The target is the chloroplastic riboflavin biosynthesis protein PYRD from maize: PRLAAGALSGRCQAQAAGDLDDAHYMRRCVELARKAAGHTSPNPMVGCVIVRDGRVVGEGFHPKAGQPHAEVFALRDAGNLAENATAYVSLEPCNHYGRTPPCTEALINAKVKEVVVGMTDPNPIVASKGIEKLQGAGISVRVGVEEALCRKLNEAYIHRMLTGKAFATLRATLSMNGIITNQIGKGADQSGGYYSQLMKEYDGVIISSDLAKMSALPLSREAGTNQPLCIIIAQGESSRLHIPSLSQEHASRAIVLADSPVTVEPAGVEVAVFRQIDLESILQLLAQRGLCSVLVDFREAGESFASLLNDFQEDKLVQKVVVEVLPFWLASDGLSNLAFGGSQSFPLKNLELRDVNGSVLLEGYV

The starting binder is a nanobody, numbered sequentially along its chain: EVQLVESGGGLVQPGRSLTLSCAASGFTFSEYSMGWYRQAPGKQRELVAAINSGSTLYADSVKGRFTISRDNAKNSIYLQMNSLRPEDTALYYCATKGYRYGSGKYTPLDYWGQGTQVTVSS

Folding the sequences together gives this model.
Amino acid sequence: PRLAAGALSGRCQAQAAGDLDDAHYMRRCVELARKAAGHTSPNPMVGCVIVRDGRVVGEGFHPKAGQPHAEVFALRDAGNLAENATAYVSLEPCNHYGRTPPCTEALINAKVKEVVVGMTDPNPIVASKGIEKLQGAGISVRVGVEEALCRKLNEAYIHRMLTGKAFATLRATLSMNGIITNQIGKGADQSGGYYSQLMKEYDGVIISSDLAKMSALPLSREAGTNQPLCIIIAQGESSRLHIPSLSQEHASRAIVLADSPVTVEPAGVEVAVFRQIDLESILQLLAQRGLCSVLVDFREAGESFASLLNDFQEDKLVQKVVVEVLPFWLASDGLSNLAFGGSQSFPLKNLELRDVNGSVLLEGYV
Amino acid sequence: EVQLVESGGGLVQPGRSLTLSCAASGFTFSEYSMGWYRQAPGKQRELVAAINSGSTLYADSVKGRFTISRDNAKNSIYLQMNSLRPEDTALYYCATKGYRYGSGKYTPLDYWGQGTQVTVSS
């Protein structure tokens, strides 16, 4: 029997010993990788742990694009102790020669005995080539330890590699009785809050023009964060759009996607005009601009903004849904029960929940 | 049949206060977000304040000076405007924001009043 979610700490009884040790070290790799959240795009987040005689002797993670990979840092940390050690890595080591030697060569030269891999590289051109290189050098390789966790860590990277499109998450807030509200939970947008952390993790955030007019643009309050690009959808607008929270100095933090020419205040905000705006075209444009992940922040949505989400399951345009449920029961006559559209019912997959400062945060996959 | 009727505008000196009212009819008032918007000469209409059943929002330019409230028994919203400035001179509109579910999706409501003029002049 399994313990409830989130109750694994402090276990008194072990399952199969080898599998539990592997899982423990791989979870550490994921923890290390997350230290670079918001900094590695378009590269995946990767962590590496070197273990010898039951002790961690080296650790590393990939801190940002253009810097060494996790394995290099972990091997440097371990030094001579890497010989005959087991290296745990959340993503298959690279075997591509470029401006730096591949991580497979670093592991081989360090004479590690074994490599344990969380997931194979999702890029079909290079998948399994790192594993094959290690095996060819006499190194034992095991694959798939905590694979689900490792895949979740890099879900946007995987989606981009497989489809060429940005990974899209829909975020909304509901009352306890299921009414969509424009509010976010108390403290959620402050440092340490889930909304602030989401803004750190996503390359872009898509918002309505009404939200842009009414409030400060979404941002992360986490230290050292690369802020997401704010993508403002302006459909059926007048010829002018004023974004009161945005200074001209920071105009590059936003882009306006409009269905007709529009003059934006402040000056310097990029405007792209489309004959017709739909979510697929938006996601394609953002992927072309290098964004791997986007969050659709469903607040202050008019009919046109809401319609972007019609039939999102059938078109596979949104992969993940994040819903905050606020501890309020709102008055309703049945007319305010909202659906995002679509003619089909479908279950969400892999539902998870957590308590966030008095609200419940739910996430699930389309 | 949705009707929004604003009142309470006028000419006031800087630093003074004014209260705007908006009476609503033709819909289930308590279920919809309501807002005040303003349009100064030569500028686009901008949101001033909004209220739904659980929260309020304010434009940064009016935060701390203006207060939106609603009275569901009277189907009305109000805008208390304190410490008025010449920059607040505008035609002020009441608008409803909300959603109606039907045909597998929801449709926002977007109705506007005729506006009430506020002039802040020294």

Every structure and binding outcome here comes from prediction, and none has been measured.

Swapping in Arg100Thr and Ser103Glu, both in the binder's CDR3, is predicted to leave the nanobody an equally poor binder of the target. The pair removes a positive charge and adds a negative one, but neither sequence settles into a reliable position on PYRD, so we have no contacts to interpret. The starting design remains our baseline, the best design so far, against which each mutant is judged.

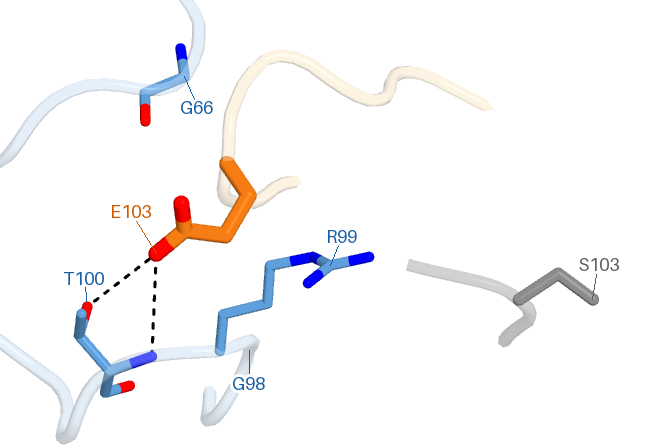
Ser103Glu is shown with target Gly66, Gly98, Arg99 and Thr100, the old binder laid onto the new pose, with the old side chain gray, the new one orange and target residues blue. Dashes in these pictures mark polar contacts in a single prediction; the description keeps to bonds found in a majority of the models.

The predicted outcome for Met34Tyr in CDR1 with Tyr106Phe in CDR3 is a wash. One substitution brings in an aromatic ring, and the other strips the hydroxyl from an existing ring. The binder's placement is uncertain before and after, so we learn little about what either position prefers. We keep neither.

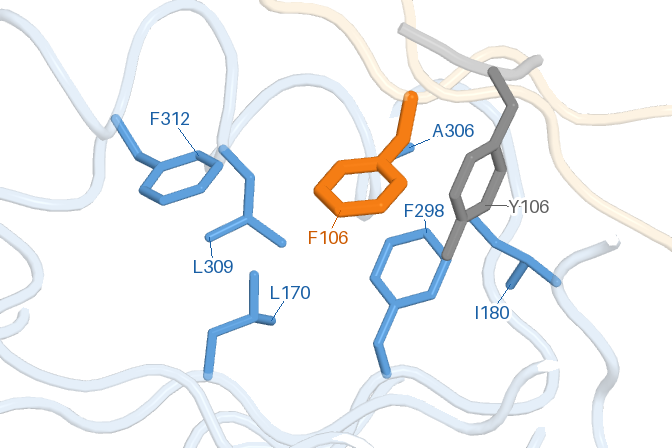
Tyr106Phe is shown with target Leu170, Ile180, Phe298, Leu309 and Phe312, the old binder laid onto the new pose.

Under the mutant combining Ser53Lys in CDR2 with Arg100Glu, Tyr101Ile, Gly104Thr and Pro108Trp in CDR3, interaction with the target is predicted to be strongly favoured. Where there was no dependable placement, we now have an interface. The binder's Ile101 nestles against target Pro68, in a loop, and Val72, Phe73 and Arg76, on the helix that follows. This is a natural home for a branched hydrocarbon, since even arginine offers a nonpolar stretch below its charged tip. The binder's Trp108 lies against Asn109 and Ala110 on another target helix.

Binder Thr104 only grazes target Arg99 and Thr100, while binder Lys53 and Glu100 find no lasting partner. The contacts suggest that Ile101 and Trp108 matter, but the five substitutions arrive together and we cannot credit any one of them. All five go into the new baseline.

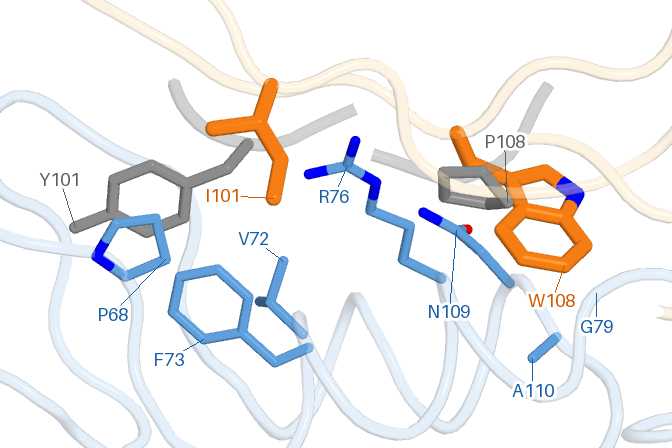
Tyr101Ile and Pro108Trp are shown with target Pro68, Val72, Phe73, Arg76, Asn109 and Ala110, the old binder laid onto the new pose.

For the CDR3 mutant Thr96Leu with Gly102Thr, the predicted strength of binding persists. Binder position 96 just brushes target Asn80 as either threonine or leucine, and position 102 makes no consistent contact either way. Elsewhere, binder Lys97 gains a backbone-to-backbone hydrogen bond with target Asn80, and binder Thr104 settles against target Gly66. However, binder Lys105 comes close to target Arg99, putting positive charges together. These effects may offset each other, and the baseline stays.

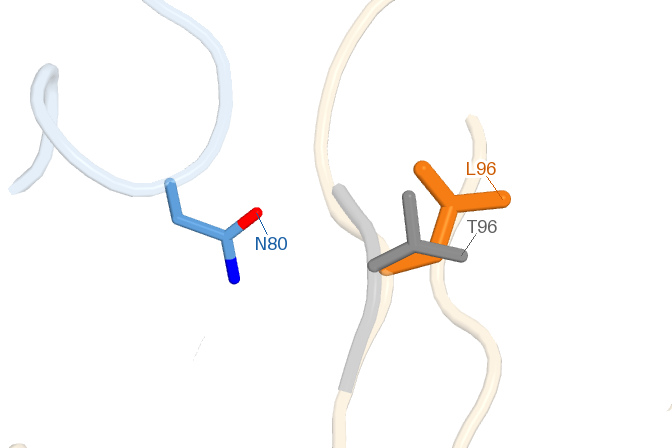
Thr96Leu is shown with target Asn80.

Swapping in Phe27Arg in CDR1, with Thr104Ser and Trp108Tyr in CDR3, is expected to leave the nanobody about as good a binder. Position 27 has no steady hold on the target with either side chain. Binder Ser104, like the threonine before it, only skims the target's loops, now at Gly66, Pro68 and Thr100. Binder Tyr108 gives up tryptophan's contact with target Ala110, but still rests on Asn109 and adds a hydrogen bond to its backbone.

Meanwhile, binder Tyr106 leaves target Pro68, meets Ala106 and hydrogen bonds to the backbone of Pro102. Contacts are traded for no clear advantage, and we carry nothing forward.

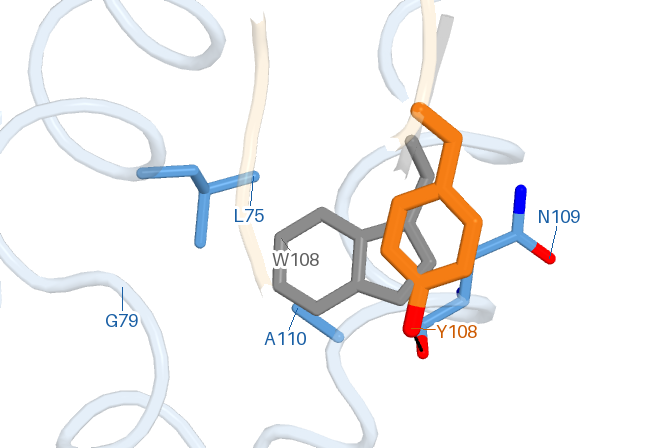
Trp108Tyr is shown with target Leu75, Gly79, Asn109 and Ala110.

The computed outcome for Thr96Leu alone, compared with the baseline, is a draw. The larger, nonpolar leucine has the same glancing contact with target Asn80 that threonine has. Further along CDR3, the backbones of Ser103 and Thr104 pick up hydrogen bonds to target Arg99, and binder Lys105 leans on target Thr100. Extra contacts with this target loop seem to buy little, and the baseline is unchanged.

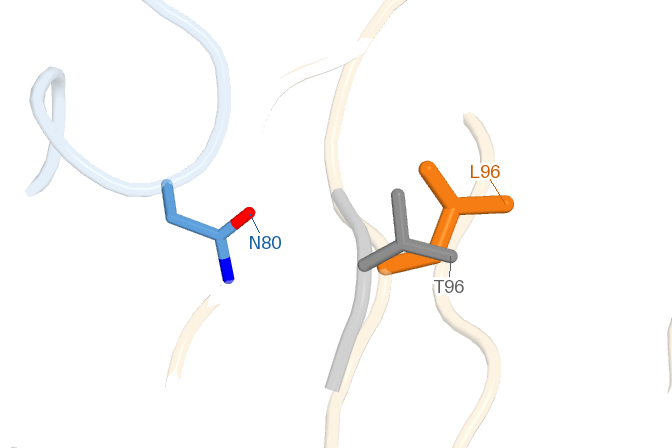
Thr96Leu is shown beside target Asn80.

Under Gly102Thr alone, the modelled interaction is essentially unaffected. Neither residue engages the target steadily, although the backbone hydrogen bond between binder Lys97 and target Asn80 appears again. Threonine restricts a backbone more than glycine does, and CDR3 apparently tolerates that without profiting from it. We keep the glycine.

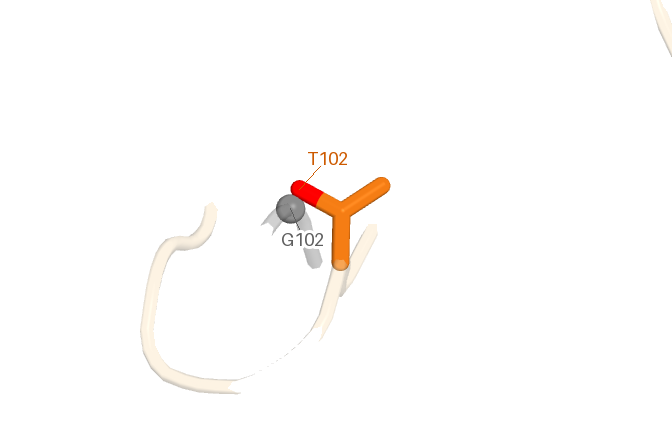
Gly102Thr is shown with no target residue close enough to draw.

For the CDR3 mutant Thr96Leu, Ser103Gly and Thr107Lys, the predicted strength of binding grows slightly. Binder Leu96 still only brushes target Asn80, and binder position 107 has no regular partner before or after. Binder Gly103 now lightly touches target Gln67 and Pro68, where serine had no steady contact. Perhaps losing the side chain lets the loop approach more closely, but such faint contacts explain little, and this substitution is not tested alone. All three join the baseline.

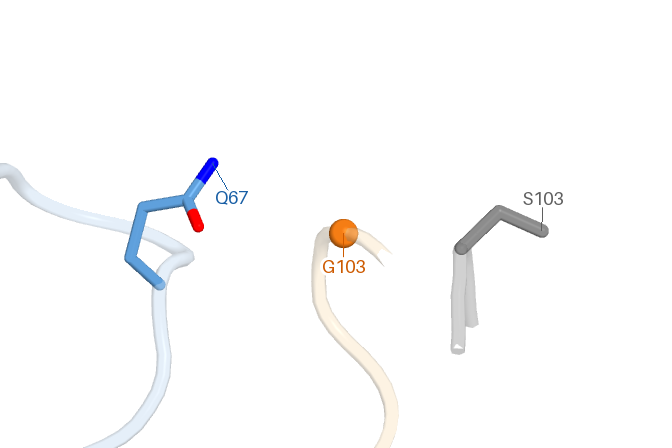
Ser103Gly is shown with target Gln67, the old binder laid onto the new pose.

The predicted outcome for Leu96Ile, Gly102Thr and Trp108Tyr, against this new baseline, is probably a loss. Binder Ile96 grazes target Asn80 as leucine does, and binder Thr102 stays unengaged. Binder Tyr108 again exchanges packing on target Ala110 for a hydrogen bond to the backbone of Asn109. These contacts do not explain a decline, and we set the mutant aside.

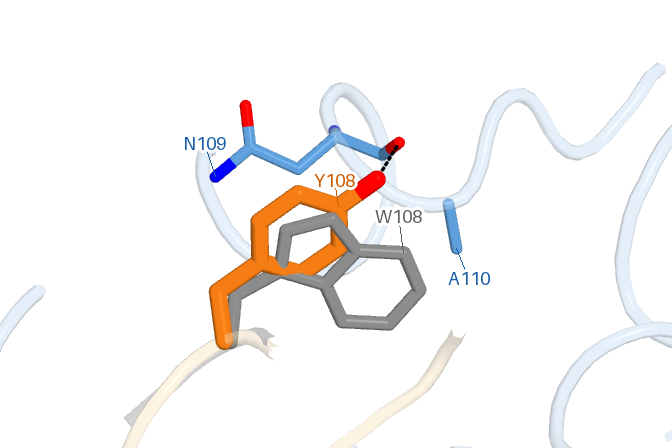
Trp108Tyr is shown with target Asn109 and Ala110.

Under Trp108Tyr alone, interaction with the target is predicted to be slightly favoured. Tryptophan covers target Asn109 and Ala110, whereas the smaller tyrosine rests on Asn109 and hydrogen bonds to its backbone. Binder Tyr99 also loses its contact with target Val72.

This time the substitution is isolated, so it earns the credit, plausibly because the new hydrogen bond is worth a little more than the lost packing. So small an advantage could be masked by accompanying substitutions, which would fit the two earlier mutants containing it. Tyr108 enters the baseline.

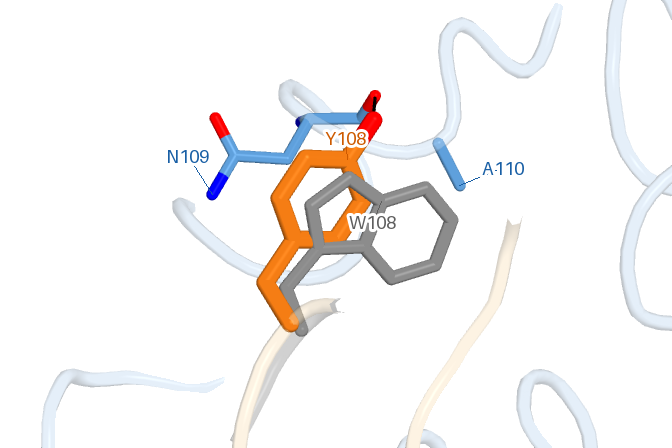
Trp108Tyr is shown beside target Asn109 and Ala110.

Swapping Gly102Thr into this baseline is expected to leave the nobody-touching middle of CDR3 with a side chain and the nanobody an about equally good binder. Once more, neither glycine nor threonine holds on to the target. The substitution is now neutral in two backgrounds, which hints that Leu96Ile, or the combination, lies behind the probable loss we saw earlier. Gly102 stays.

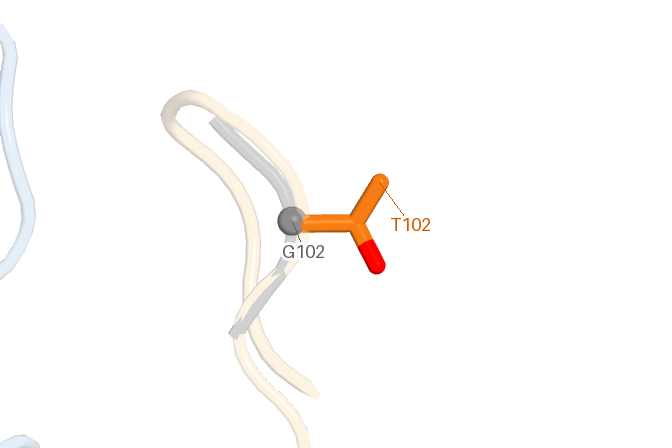
Gly102Thr is shown, with no target residue near enough to appear.

For the CDR3 mutant Tyr99Gln, the predicted strength of binding shrinks dramatically. In the baseline, binder Tyr99 bridges two target helices, lying against Leu75 and Arg76 on one and Ala106 on the other, and hydrogen bonding to the backbone of Ala106. With glutamine there, the whole binder loses its reliable placement. Glutamine can form hydrogen bonds, but it lacks the broad, rigid ring, so we infer that tyrosine's combination of packing and a well-placed polar group anchors the interface. We keep Tyr99.

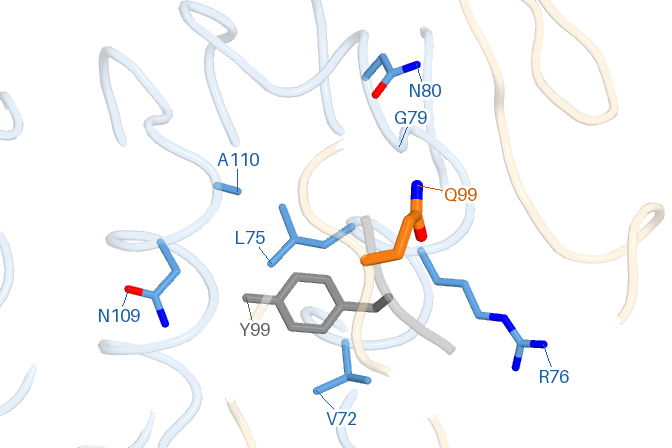
Tyr99Gln is shown with target Val72, Leu75, Arg76, Gly79, Asn80, Asn109 and Ala110.

Swapping in Leu96Val, Gly102Thr and Tyr108Trp is predicted to leave the nanobody a weaker binder. Binder Val96 keeps the faint touch on target Asn80, and binder Thr102 still has no partner. Binder Trp108 regains target Ala110 but gives up the hydrogen bond to Asn109.

Elsewhere, binder Tyr99 recovers target Val72 but loses its hydrogen bond to Ala106. Binder Lys97 loses its backbone pairing with target Asn80, and binder Thr104 comes away from target Gly66. The missing hydrogen bonds are a plausible cause, and reversing the tyrosine substitution probably contributes, though we cannot divide the loss among the three changes. The baseline holds.

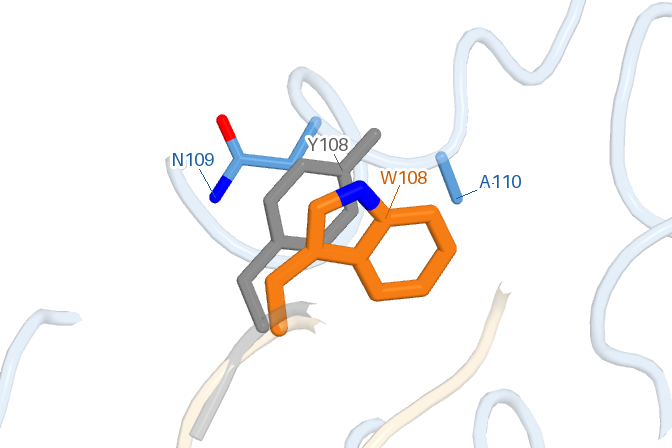
Tyr108Trp is shown with target Asn109 and Ala110.

The computed outcome for Gly103Val in CDR3 is a wash. Valine skims target Gln67 and Pro68 as glycine does, and Gly66 as well. Binder Tyr99 picks up target Val72, and binder Lys105 rests against target Arg99 and Thr100, while binder Thr104 loses target Gly66. Since a branched side chain does about as well here as none, the earlier small gain is unlikely to come simply from making room at position 103. We keep the glycine.

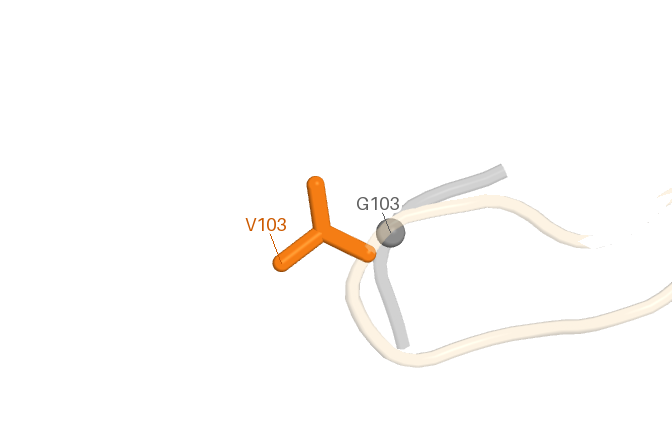
Gly103Val is shown with no target residue close enough to draw.

The best design overall carries Ser53Lys, Thr96Leu, Arg100Glu, Tyr101Ile, Ser103Gly, Gly104Thr, Thr107Lys and Pro108Tyr. It has a confidently modelled interface and is predicted to bind far better than the starting nanobody.

Its sequence is: EVQLVESGGGLVQPGRSLTLSCAASGFTFSEYSMGWYRQAPGKQRELVAAINKGSTLYADSVKGRFTISRDNAKNSIYLQMNSLRPEDTALYYCALKGYEIGGTKYKYLDYWGQGTQVTVSS

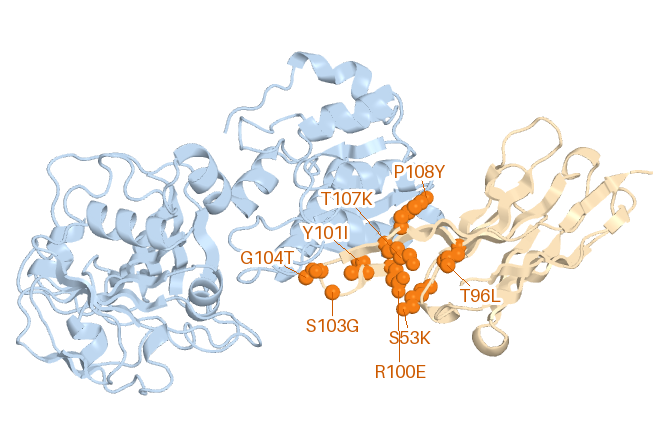
The whole final complex is shown with the target pale blue, the binder pale orange and the side chains that differ from the start as orange spheres.

So what does PYRD want from a binder? The predictions favour a CDR3 that lays nonpolar surface on the target's helices and hydrogen bonds to its backbone. The clearest case is tyrosine at binder position 99, between target Leu75, Arg76 and Ala106. At binder position 108, tyrosine is slightly preferred to tryptophan against target Asn109. The modelled contacts also support a hydrophobic residue such as isoleucine at binder position 101, on target Pro68, Val72, Phe73 and Arg76, and tyrosine at binder position 106, which meets target Pro68, Val72 and Pro101 and bonds to the backbone of Pro101.

The predicted interface also has a polar centre at target Asn80, which hydrogen bonds with binder Ser33 and framework Tyr37, and with the binder's backbone at Met34, Ala95 and Lys97. Nearby, CDR2 residues Ala50, Asn52 and Leu57 cover target Leu81, and binder Asn52 bonds to the target backbone at Val57, Asp77 and Ala78. These look worth preserving, although no mutant tests them individually.

The predictions show little to gain from threonine at binder position 102, valine at 103, or extra contacts with target Arg99 and Thr100. They give some reason to keep leucine over isoleucine or valine at binder position 96, though only from combined substitutions. Above all, they argue against trading the ring of binder Tyr99 for a flexible polar side chain such as glutamine.